Target, a bacterial type II toxin-antitoxin system RelB/DinJ family antitoxin: MASTPTNLTIPIDPELKAQAKALFDELGLSLSGACNIFLRQAVREGRIPFEITLNSPAGKNAAPSESKK

Starting minibinder: EKKSTAEIIKEAISTARRVLERIKSGEDSGSPDEIAAEILMAYLIGIAAYILAARNGNEELAREAAELIKEVREVM

Predicted complex (target, then binder):
């Protein structure tokens, strides 16, 4: 939003980055947003969190789809 | 032009595995920081892929995502 944030620029496989972005777009989250959430969580807990949800705090995961009838 | 959610998941897992294979074989020429970033990105891919596959009822892709997560944890 403001231009105060800094950028983290680390060379990584460009296809890896693009695929991650496509997945997070499907979850309704930007790649940078997902990375910031993960980093904040990992720093706060001092470990790699497995159960990070990528949904916004205002939303929930959609109900699971069973099978089509 | 338009990819299905299943195709997006499958391609992301495939790409992450390829990168992990390069790291595990010692063929990744990146610095330790670059390799760590790739490992973390592969982990995030695994988590997102698992959530999306489970939402779509795609048990095969959910299992593949879980396997990717296990592979990432082995190199962490």
């Amino acid at each position: 939003m403001a231009s105060t944030p800094t950028n983290l620029t680390i060379p990584i496989d460009p296809e890896l980055k693009a695929q991650a972005k496509a997945l997070f777009d499907e979850l309704g989250l930007s790649l940078s947003g997902a990375c910031n959430i993960f980093l904040r969580q990992a720093v706060r807990e001092g470990r790699i969190p497995f159960e990070i949800t990528l949904n916004s705090p205002a939303g929930k995961n959609a109900a699971p789809s069973e099978s089509k009838k | 032009e338009k990819k299905s959610t299943a195709e997006i998941i499958k391609e992301a897992i495939s790409t992450a595995r390829r990168v992990l294979e390069r790291i595990k074989s010692g063929e990744d020429s990146g610095s330790p920081d670059e390799i760590a970033a790739e490992i973390l990105m592969a982990y995030l891919i695994g988590i997102a892929a698992y959530i999306l596959a489970a939402r779509n009822g795609n048990e095969e892709l959910a299992r593949e995502a879980a396997e990717l997560i296990k592979e990432v944890r082995e190199v962490m």

The site combines a hydrophobic helical face (target Leu16, Ala20, Leu23, Phe24, Phe38) with loops around Pro11 and Phe50, and is bordered by acidic Asp13, Glu15 and Glu26. The binder docks mainly through its first two helices and serves as the first baseline. All structures and binding outcomes here are computed, and none has been tested experimentally.

## Candidate 1

As long as R22F+I45L+A48Y is included, the binder is predicted to fall far short of the baseline. No reliable pose emerges. Phe22 cannot keep arginine's salt bridge to target Asp13, and Tyr48 may crowd target Leu23 and Phe24, where alanine fits.

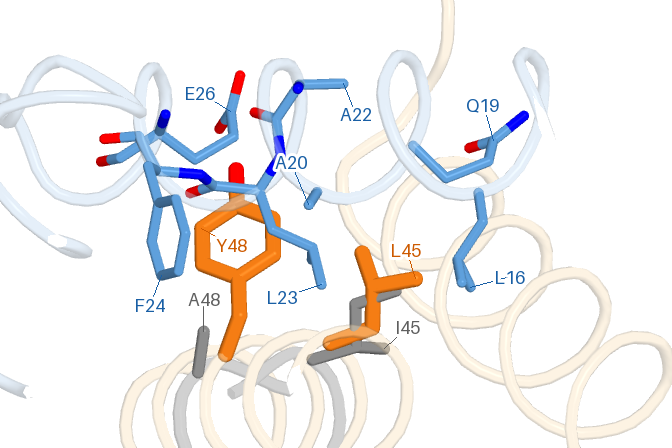
A48Y and I45L overlaid on the earlier pose near target Leu16, Leu23 and Phe24, with old side chains gray, new ones orange and target residues blue. In every panel, a dashed line is a polar contact in that particular model; some don't hold up in repeat predictions, and the text doesn't count them.

## Candidate 2

With I47F+L52I+R55Y, the modelled complex seems more loosely bound. Phe47 firms up a marginal contact with target Phe50, but β-branched Ile52 loses leucine's contact with target Glu26, and Tyr55 finds no lasting partner.

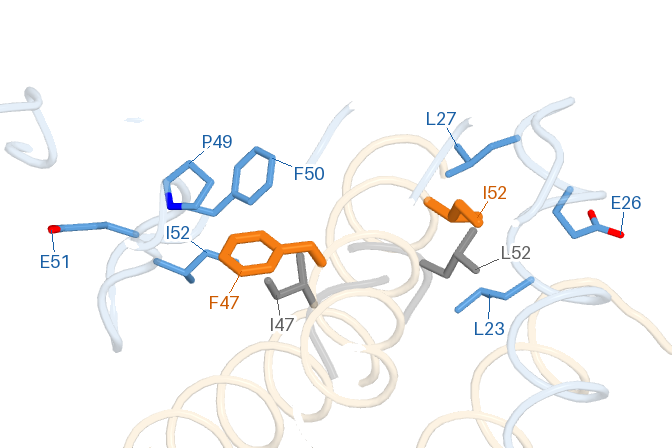
L52I and I47F beside target Leu23, Glu26, Leu27 and Phe50.

## Candidate 3

The computed verdict on T5K+L44M+A48G is improved binding, making this the baseline. Met44 keeps leucine's contacts with target Phe24 and Phe38 and adds Ala34 and Cys35, suggesting that a flexible, unbranched chain reaches farther into this pocket. Gly48 only grazes the target, while binder Ala49 now meets target Leu23. Lys5 gives up threonine's hydrogen bond to target Glu26 but offers a complementary charge.

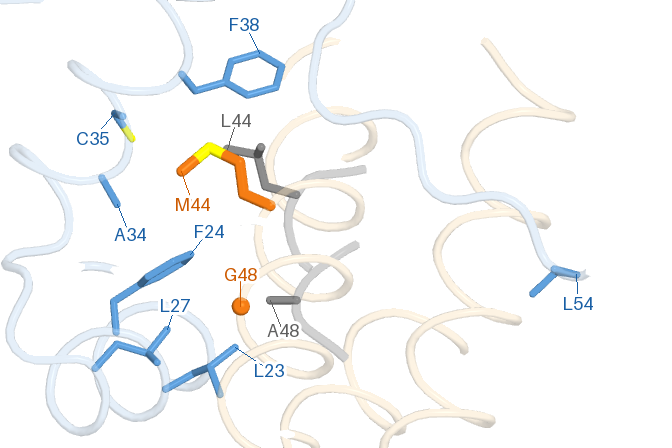
L44M and A48G among target Leu23, Phe24, Ala34, Cys35 and Phe38.

## Candidate 4

A binder carrying I8L+Y43W+L52F is expected to trail the baseline badly. Leu8 withdraws from target Ala22, Leu23 and Glu26, and Phe52 also loses Glu26. Trp43 lies against the target's Pro49 and Phe50 without tyrosine's backbone hydrogen bonds. Farther away, binder Glu38 loses its bond to the target's Asp13 backbone.

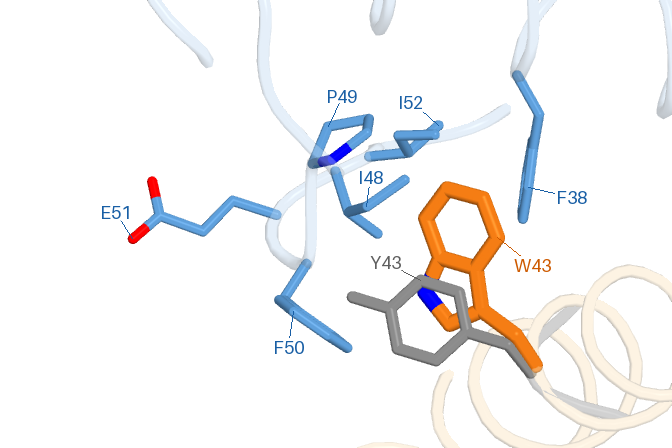
Y43W near target Phe38, Ile48, Pro49 and Phe50.

## Candidate 5

With A49S+A54L+E67G, the predicted complex seems about as tightly bound, and the baseline stays. Ser49 loosens alanine's contact with target Leu23 but remains small. Binder positions 54 and 67 have no steady partner before or after, which may explain their tolerance.

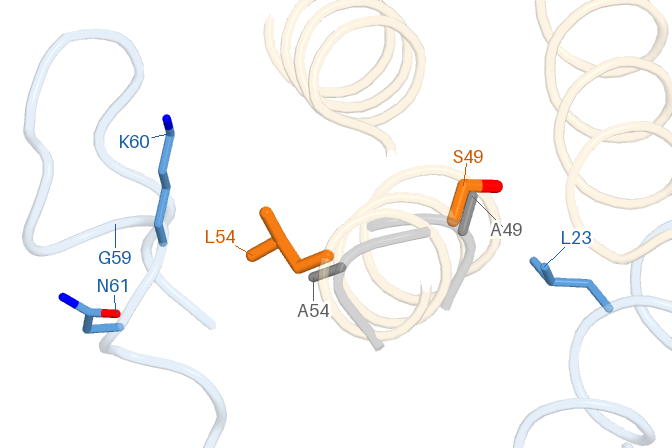
A54L and A49S with target Leu23, Gly59, Lys60 and Asn61.

## Candidate 6

The modelled verdict on V19E+Y43I+A54N is essentially unchanged binding, so the baseline holds. Glu19 replaces valine's packing with a like charge near target Asp13, and binder Arg22 loses its salt bridge there. Ile43 drops tyrosine's hydrogen bonds, yet it and binder Ile69 and Arg73 now contact target Phe50. Gains and losses may cancel; position 54 stays uninvolved.

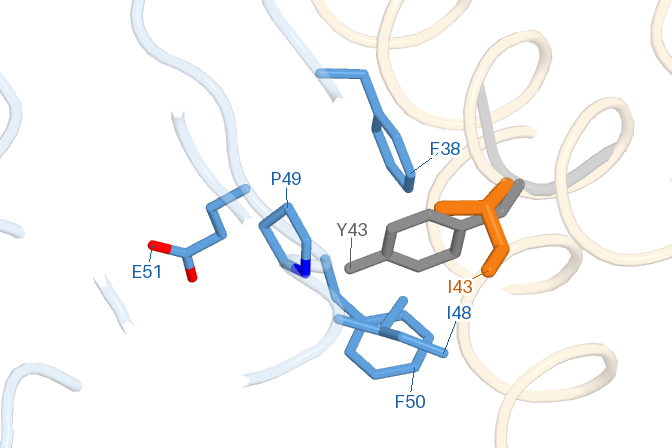
Y43I beside target Phe38, Ile48 and Phe50.

## Candidate 7

As long as Y43L+I47L is included, the binder is predicted to outbind the baseline, which it replaces. Leu43 trades tyrosine's backbone hydrogen bonds for packing against target Phe38 and Phe50. Leu47 reaches target Phe38, Ile52 and Ala62, where isoleucine met only Phe50. Binder Arg73 and Met76 also settle against target Phe50, so closer hydrophobic fit apparently outweighs the lost bonds.

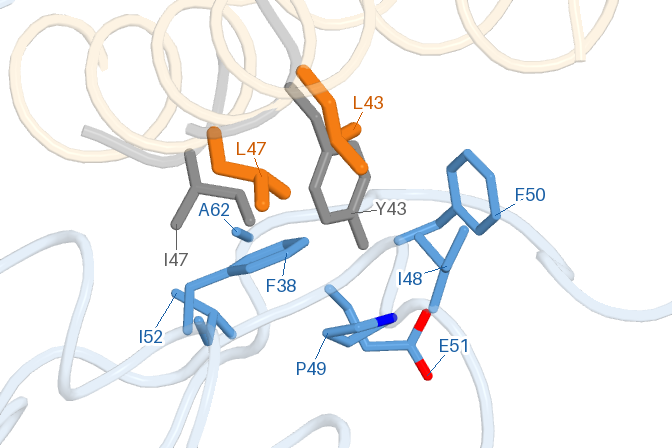
Y43L and I47L among target Phe38, Phe50, Ile52 and Ala62.

## Candidate 8

With L47G+Y50A+L52M, the computed complex seems less tightly held. Gly47 forfeits leucine's packing on target Phe38, Ile52 and Ala62, while Ala50 leaves target Ala62 and Pro64. Met52 keeps target Leu27 but loses Glu26. Reduced hydrophobic burial is a plausible cause.

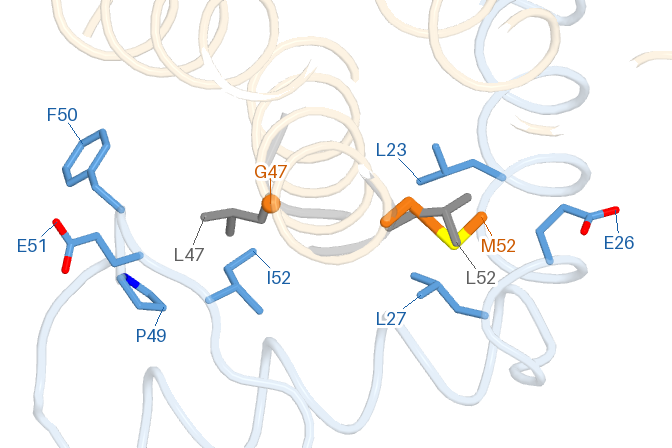
L47G and L52M near target Glu26, Leu27, Phe50 and Ile52.

## Candidate 9

The predicted verdict on E38V+A49Y is sharply reduced binding, with no dependable pose. Val38 cannot supply glutamate's hydrogen bond to the target's Asp13 backbone, although it removes a like charge. Tyr49 puts a large ring where alanine meets target Leu23. Either could be responsible.

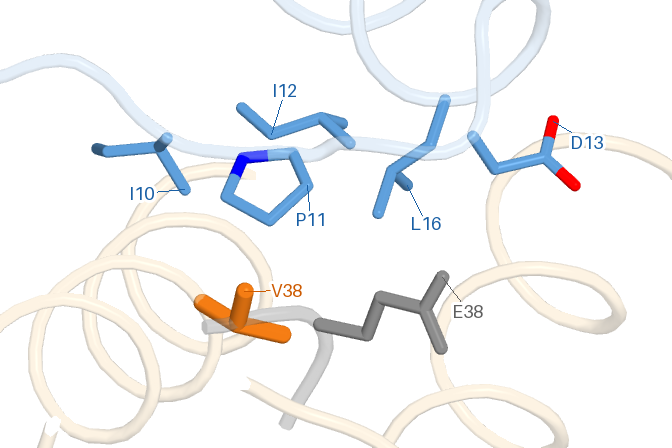
E38V beside target Ile12, Asp13 and Leu16.

## Candidate 10

Given M44T+M76I, the binder is expected to perform far below the baseline. Short, polar Thr44 retains target Phe24 but loses Ala34, Cys35 and Phe38, probably leaving the pocket underfilled. Ile76 keeps target Ile48 and loses Phe50.

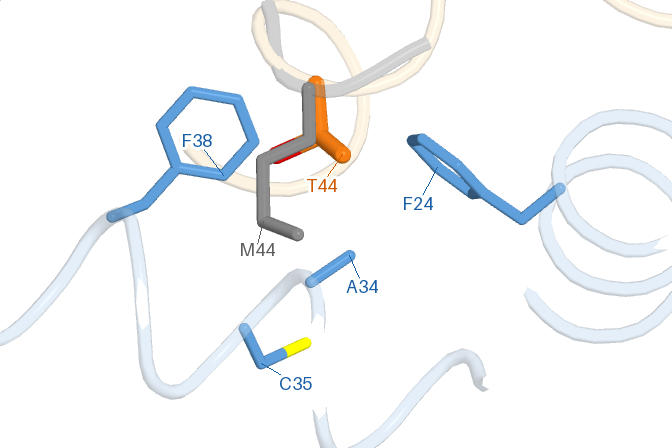
M44T facing target Phe24, Ala34, Cys35 and Phe38.

## Candidate 11

With M44F+G48M, the modelled complex seems much more loosely bound. Phe44 misses target Ala34, while Met48 packs against target Leu23, Phe24, Leu27 and Leu54, where glycine had little contact. The added contacts do not explain the decline, though two bulkier side chains may strain the fit around Phe24.

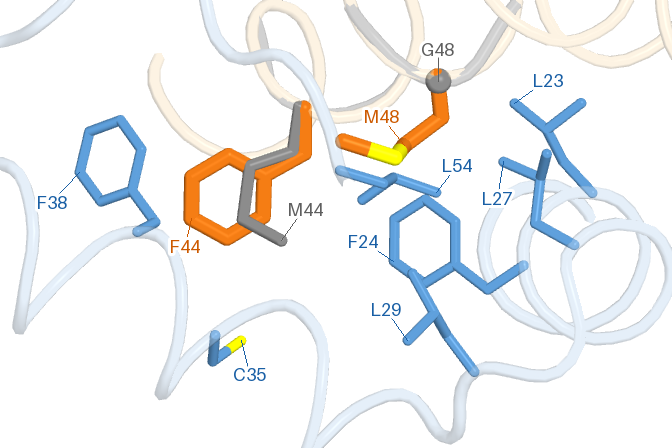
M44F and G48M among target Leu23, Phe24, Leu27, Phe38 and Leu54.

## Candidate 12

The computed verdict on M44I+L47K+I69L is reduced binding. Ile44 also misses target Ala34. Lys47 exchanges leucine's hydrophobic partners for contact with target Phe50 and backbone hydrogen bonds to Pro49 and Glu51, which may not repay the cost of desolvating its charge. Leu69 shifts from target Phe50 to Ile52.

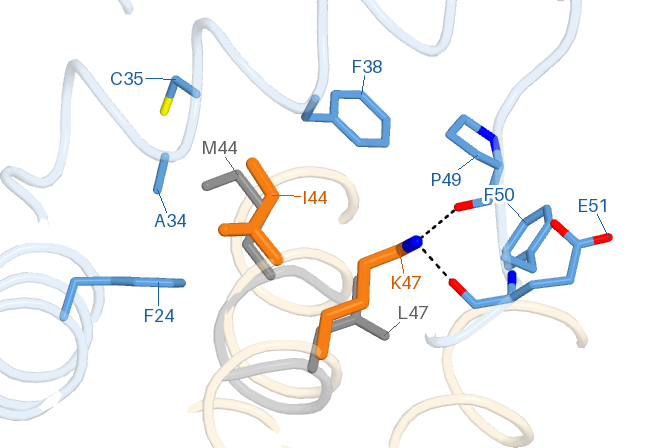
L47K and M44I near target Phe24, Phe38, Pro49 and Glu51.

## Candidate 13

As long as E34S+M41L+Y50R is included, the binder is predicted to surpass the baseline, and all three mutations carry forward. Ser34 replaces glutamate's packing on target Pro11 with a hydrogen bond to its backbone. Leu41 keeps target Leu16 and Ala20 but releases Ile12 and Leu31, and Arg50 gives up tyrosine's packing on target Ala62 and Pro64. Binder Glu38 no longer has its charge close to target Asp13. Better polar matching beside this acidic region may outweigh the lost packing.

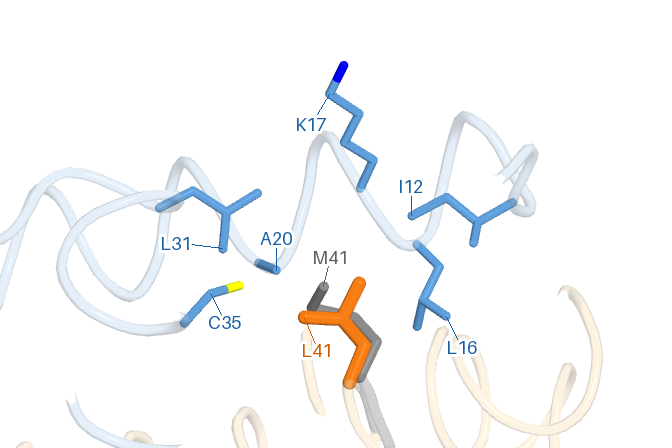
M41L among target Ile12, Leu16, Ala20 and Leu31.

## Candidate 14

With S34F+L43K+M44Y, the complex is predicted to be far looser, and its pose is uncertain. Phe34 lacks serine's hydroxyl for bonding to target Pro11. Lys43 and Tyr44 bring a charge and a bulky polar ring to the hydrophobic surface around target Phe38, both likely mismatches.

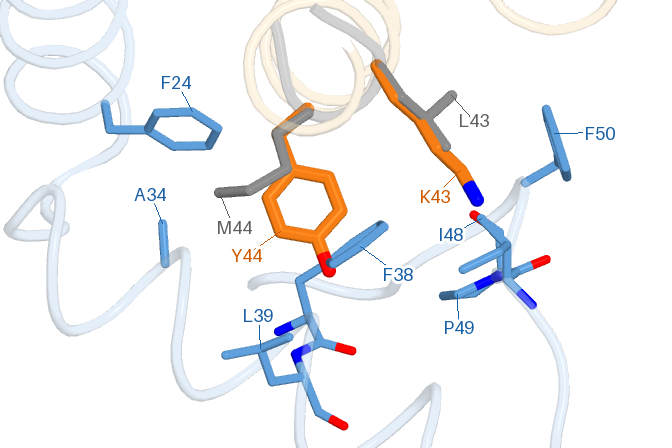
M44Y and L43K overlaid on the earlier pose near target Phe24, Phe38 and Phe50.

## Candidate 15

The modelled verdict on E11S+L43F+M44L is much weaker binding. Ser11 turns a glancing contact with target Gln19 into a hydrogen bond, and Phe43 keeps leucine's partners. However, Leu44 loses target Ala34, and binder Leu40 loses target Ile48. Shape may matter here beyond hydrophobicity alone.

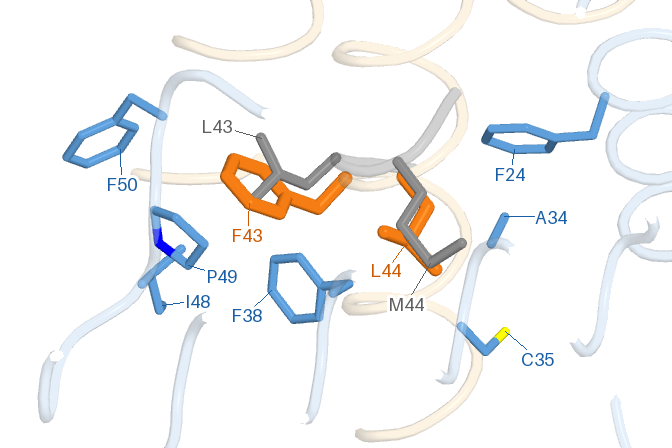
M44L and L43F beside target Phe24, Ala34, Phe38, Ile48 and Phe50.

## Candidate 16

A binder bearing K5E+A12H+R73Y is expected to lag far behind the baseline, and no trustworthy pose is found. Lys5 forms a salt bridge with target Glu26 in the baseline, so Glu5 would turn attraction into repulsion. His12 may crowd target Leu23, while Tyr73 replaces an arginine resting on target Phe50.

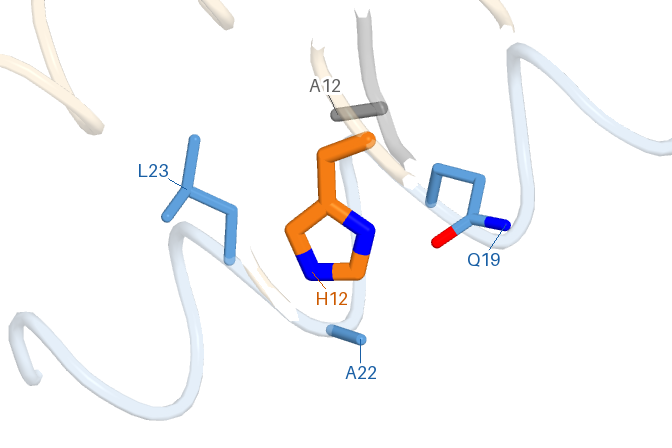
A12H near target Gln19, Ala22 and Leu23.

## Candidate 17

With V19A+A49Y, the computed complex seems far less tightly bound. Ala19 loses valine's contact with target Asp13 and scarcely reaches Leu16. Tyr49 still meets target Leu23, but binder Ile8 and Ala12 no longer do, suggesting that the ring displaces the first helix.

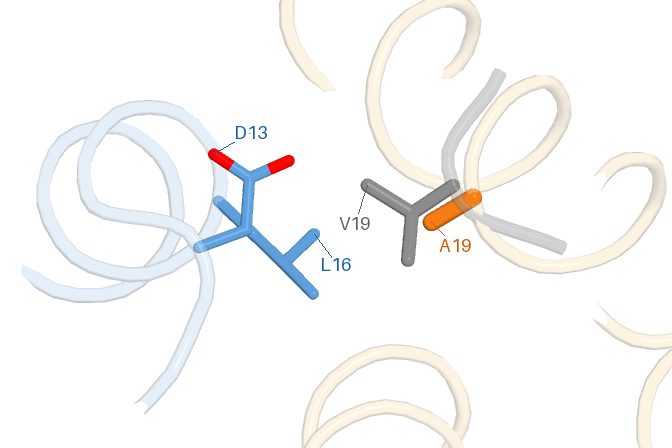
V19A beside target Asp13 and Leu16.

## Candidate 18

The predicted verdict on E38D+R73I is weaker binding. Asp38 preserves glutamate's packing on target Ile12 and Leu16 and its backbone bond to Asp13, and Ile73 still meets target Phe50. Binder Ala12 loses target Leu23, but otherwise the contacts offer little explanation.

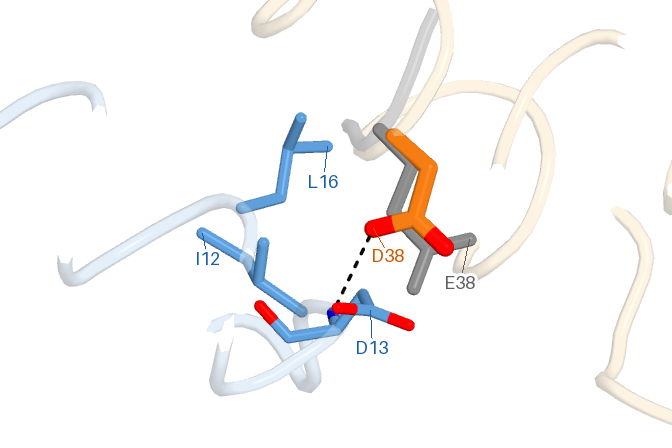
E38D beside target Ile12, Asp13 and Leu16.

## Candidate 19

As long as R18P+L40P+R73L is included, the binder is predicted to underperform the baseline by a wide margin. Pro18 removes the salt bridge to target Glu15, and Pro40 loses target Ile48 and nearly all contact with Phe38. Both prolines also sit within helices, which they probably distort. Leu73 keeps target Phe50.

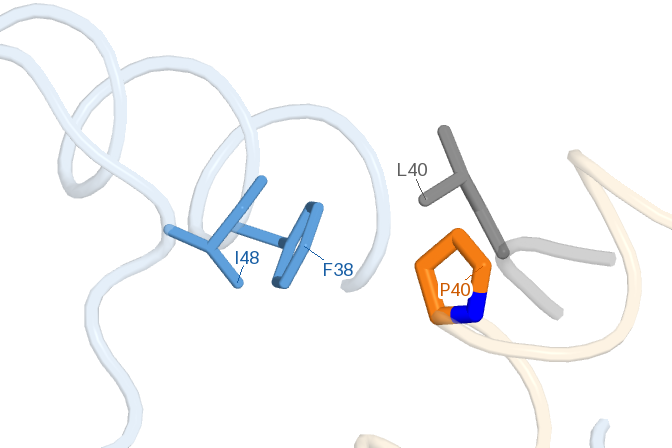
L40P near target Phe38 and Ile48.

## What the target asks of a binder

The best design is candidate 13, which carries T5K+E34S+M41L+Y43L+L44M+I47L+A48G+Y50R. Its modelled interface is confident, and its predicted binding is far better than that of the start.

Final sequence: EKKSKAEIIKEAISTARRVLERIKSGEDSGSPDSIAAEILLALMIGLGARILAARNGNEELAREAAELIKEVREVM

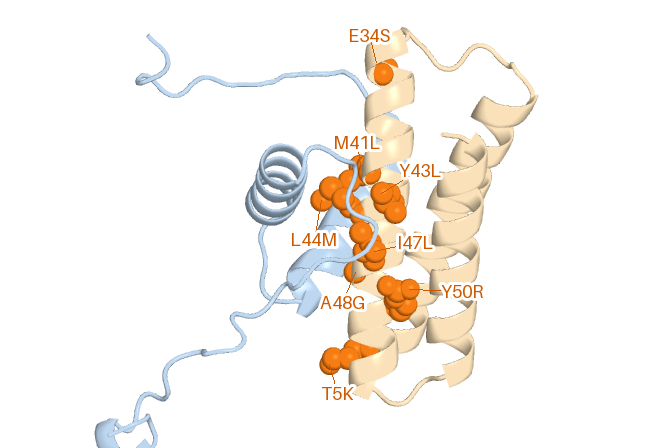
The whole final complex, with the target pale blue, the binder pale orange and side chains that differ from the start shown as orange spheres.

Because every candidate combines mutations, preferences at single positions are inferences. The predictions favor an aliphatic core on the binder's second helix. At its center is Met44, the only residue tried there that is seen to span target Phe24, Ala34, Cys35 and Phe38. Binder Leu40, Leu43 and Leu47 surround target Phe38 and the Ile48 to Ile52 loop, with Arg73 and Met76 also covering target Phe50. Binder Leu41 and Ile45 cover target Leu16 and Ala20, while Ile8 and Leu52 flank target Glu26. Near target Leu23, small residues are favored at binder positions 12, 48 and 49.

At the rim, the models favor positive Lys5, Arg18 and Arg22 opposite target Glu26, Glu15 and Asp13, with binder Ser34 and Glu38 bonding to the target backbone at Pro11 and Asp13. They argue against bulk at binder positions 48 and 49, rings or branched chains at 44, lysine in the hydrophobic core, negative charge facing target Glu26, and proline within the helices.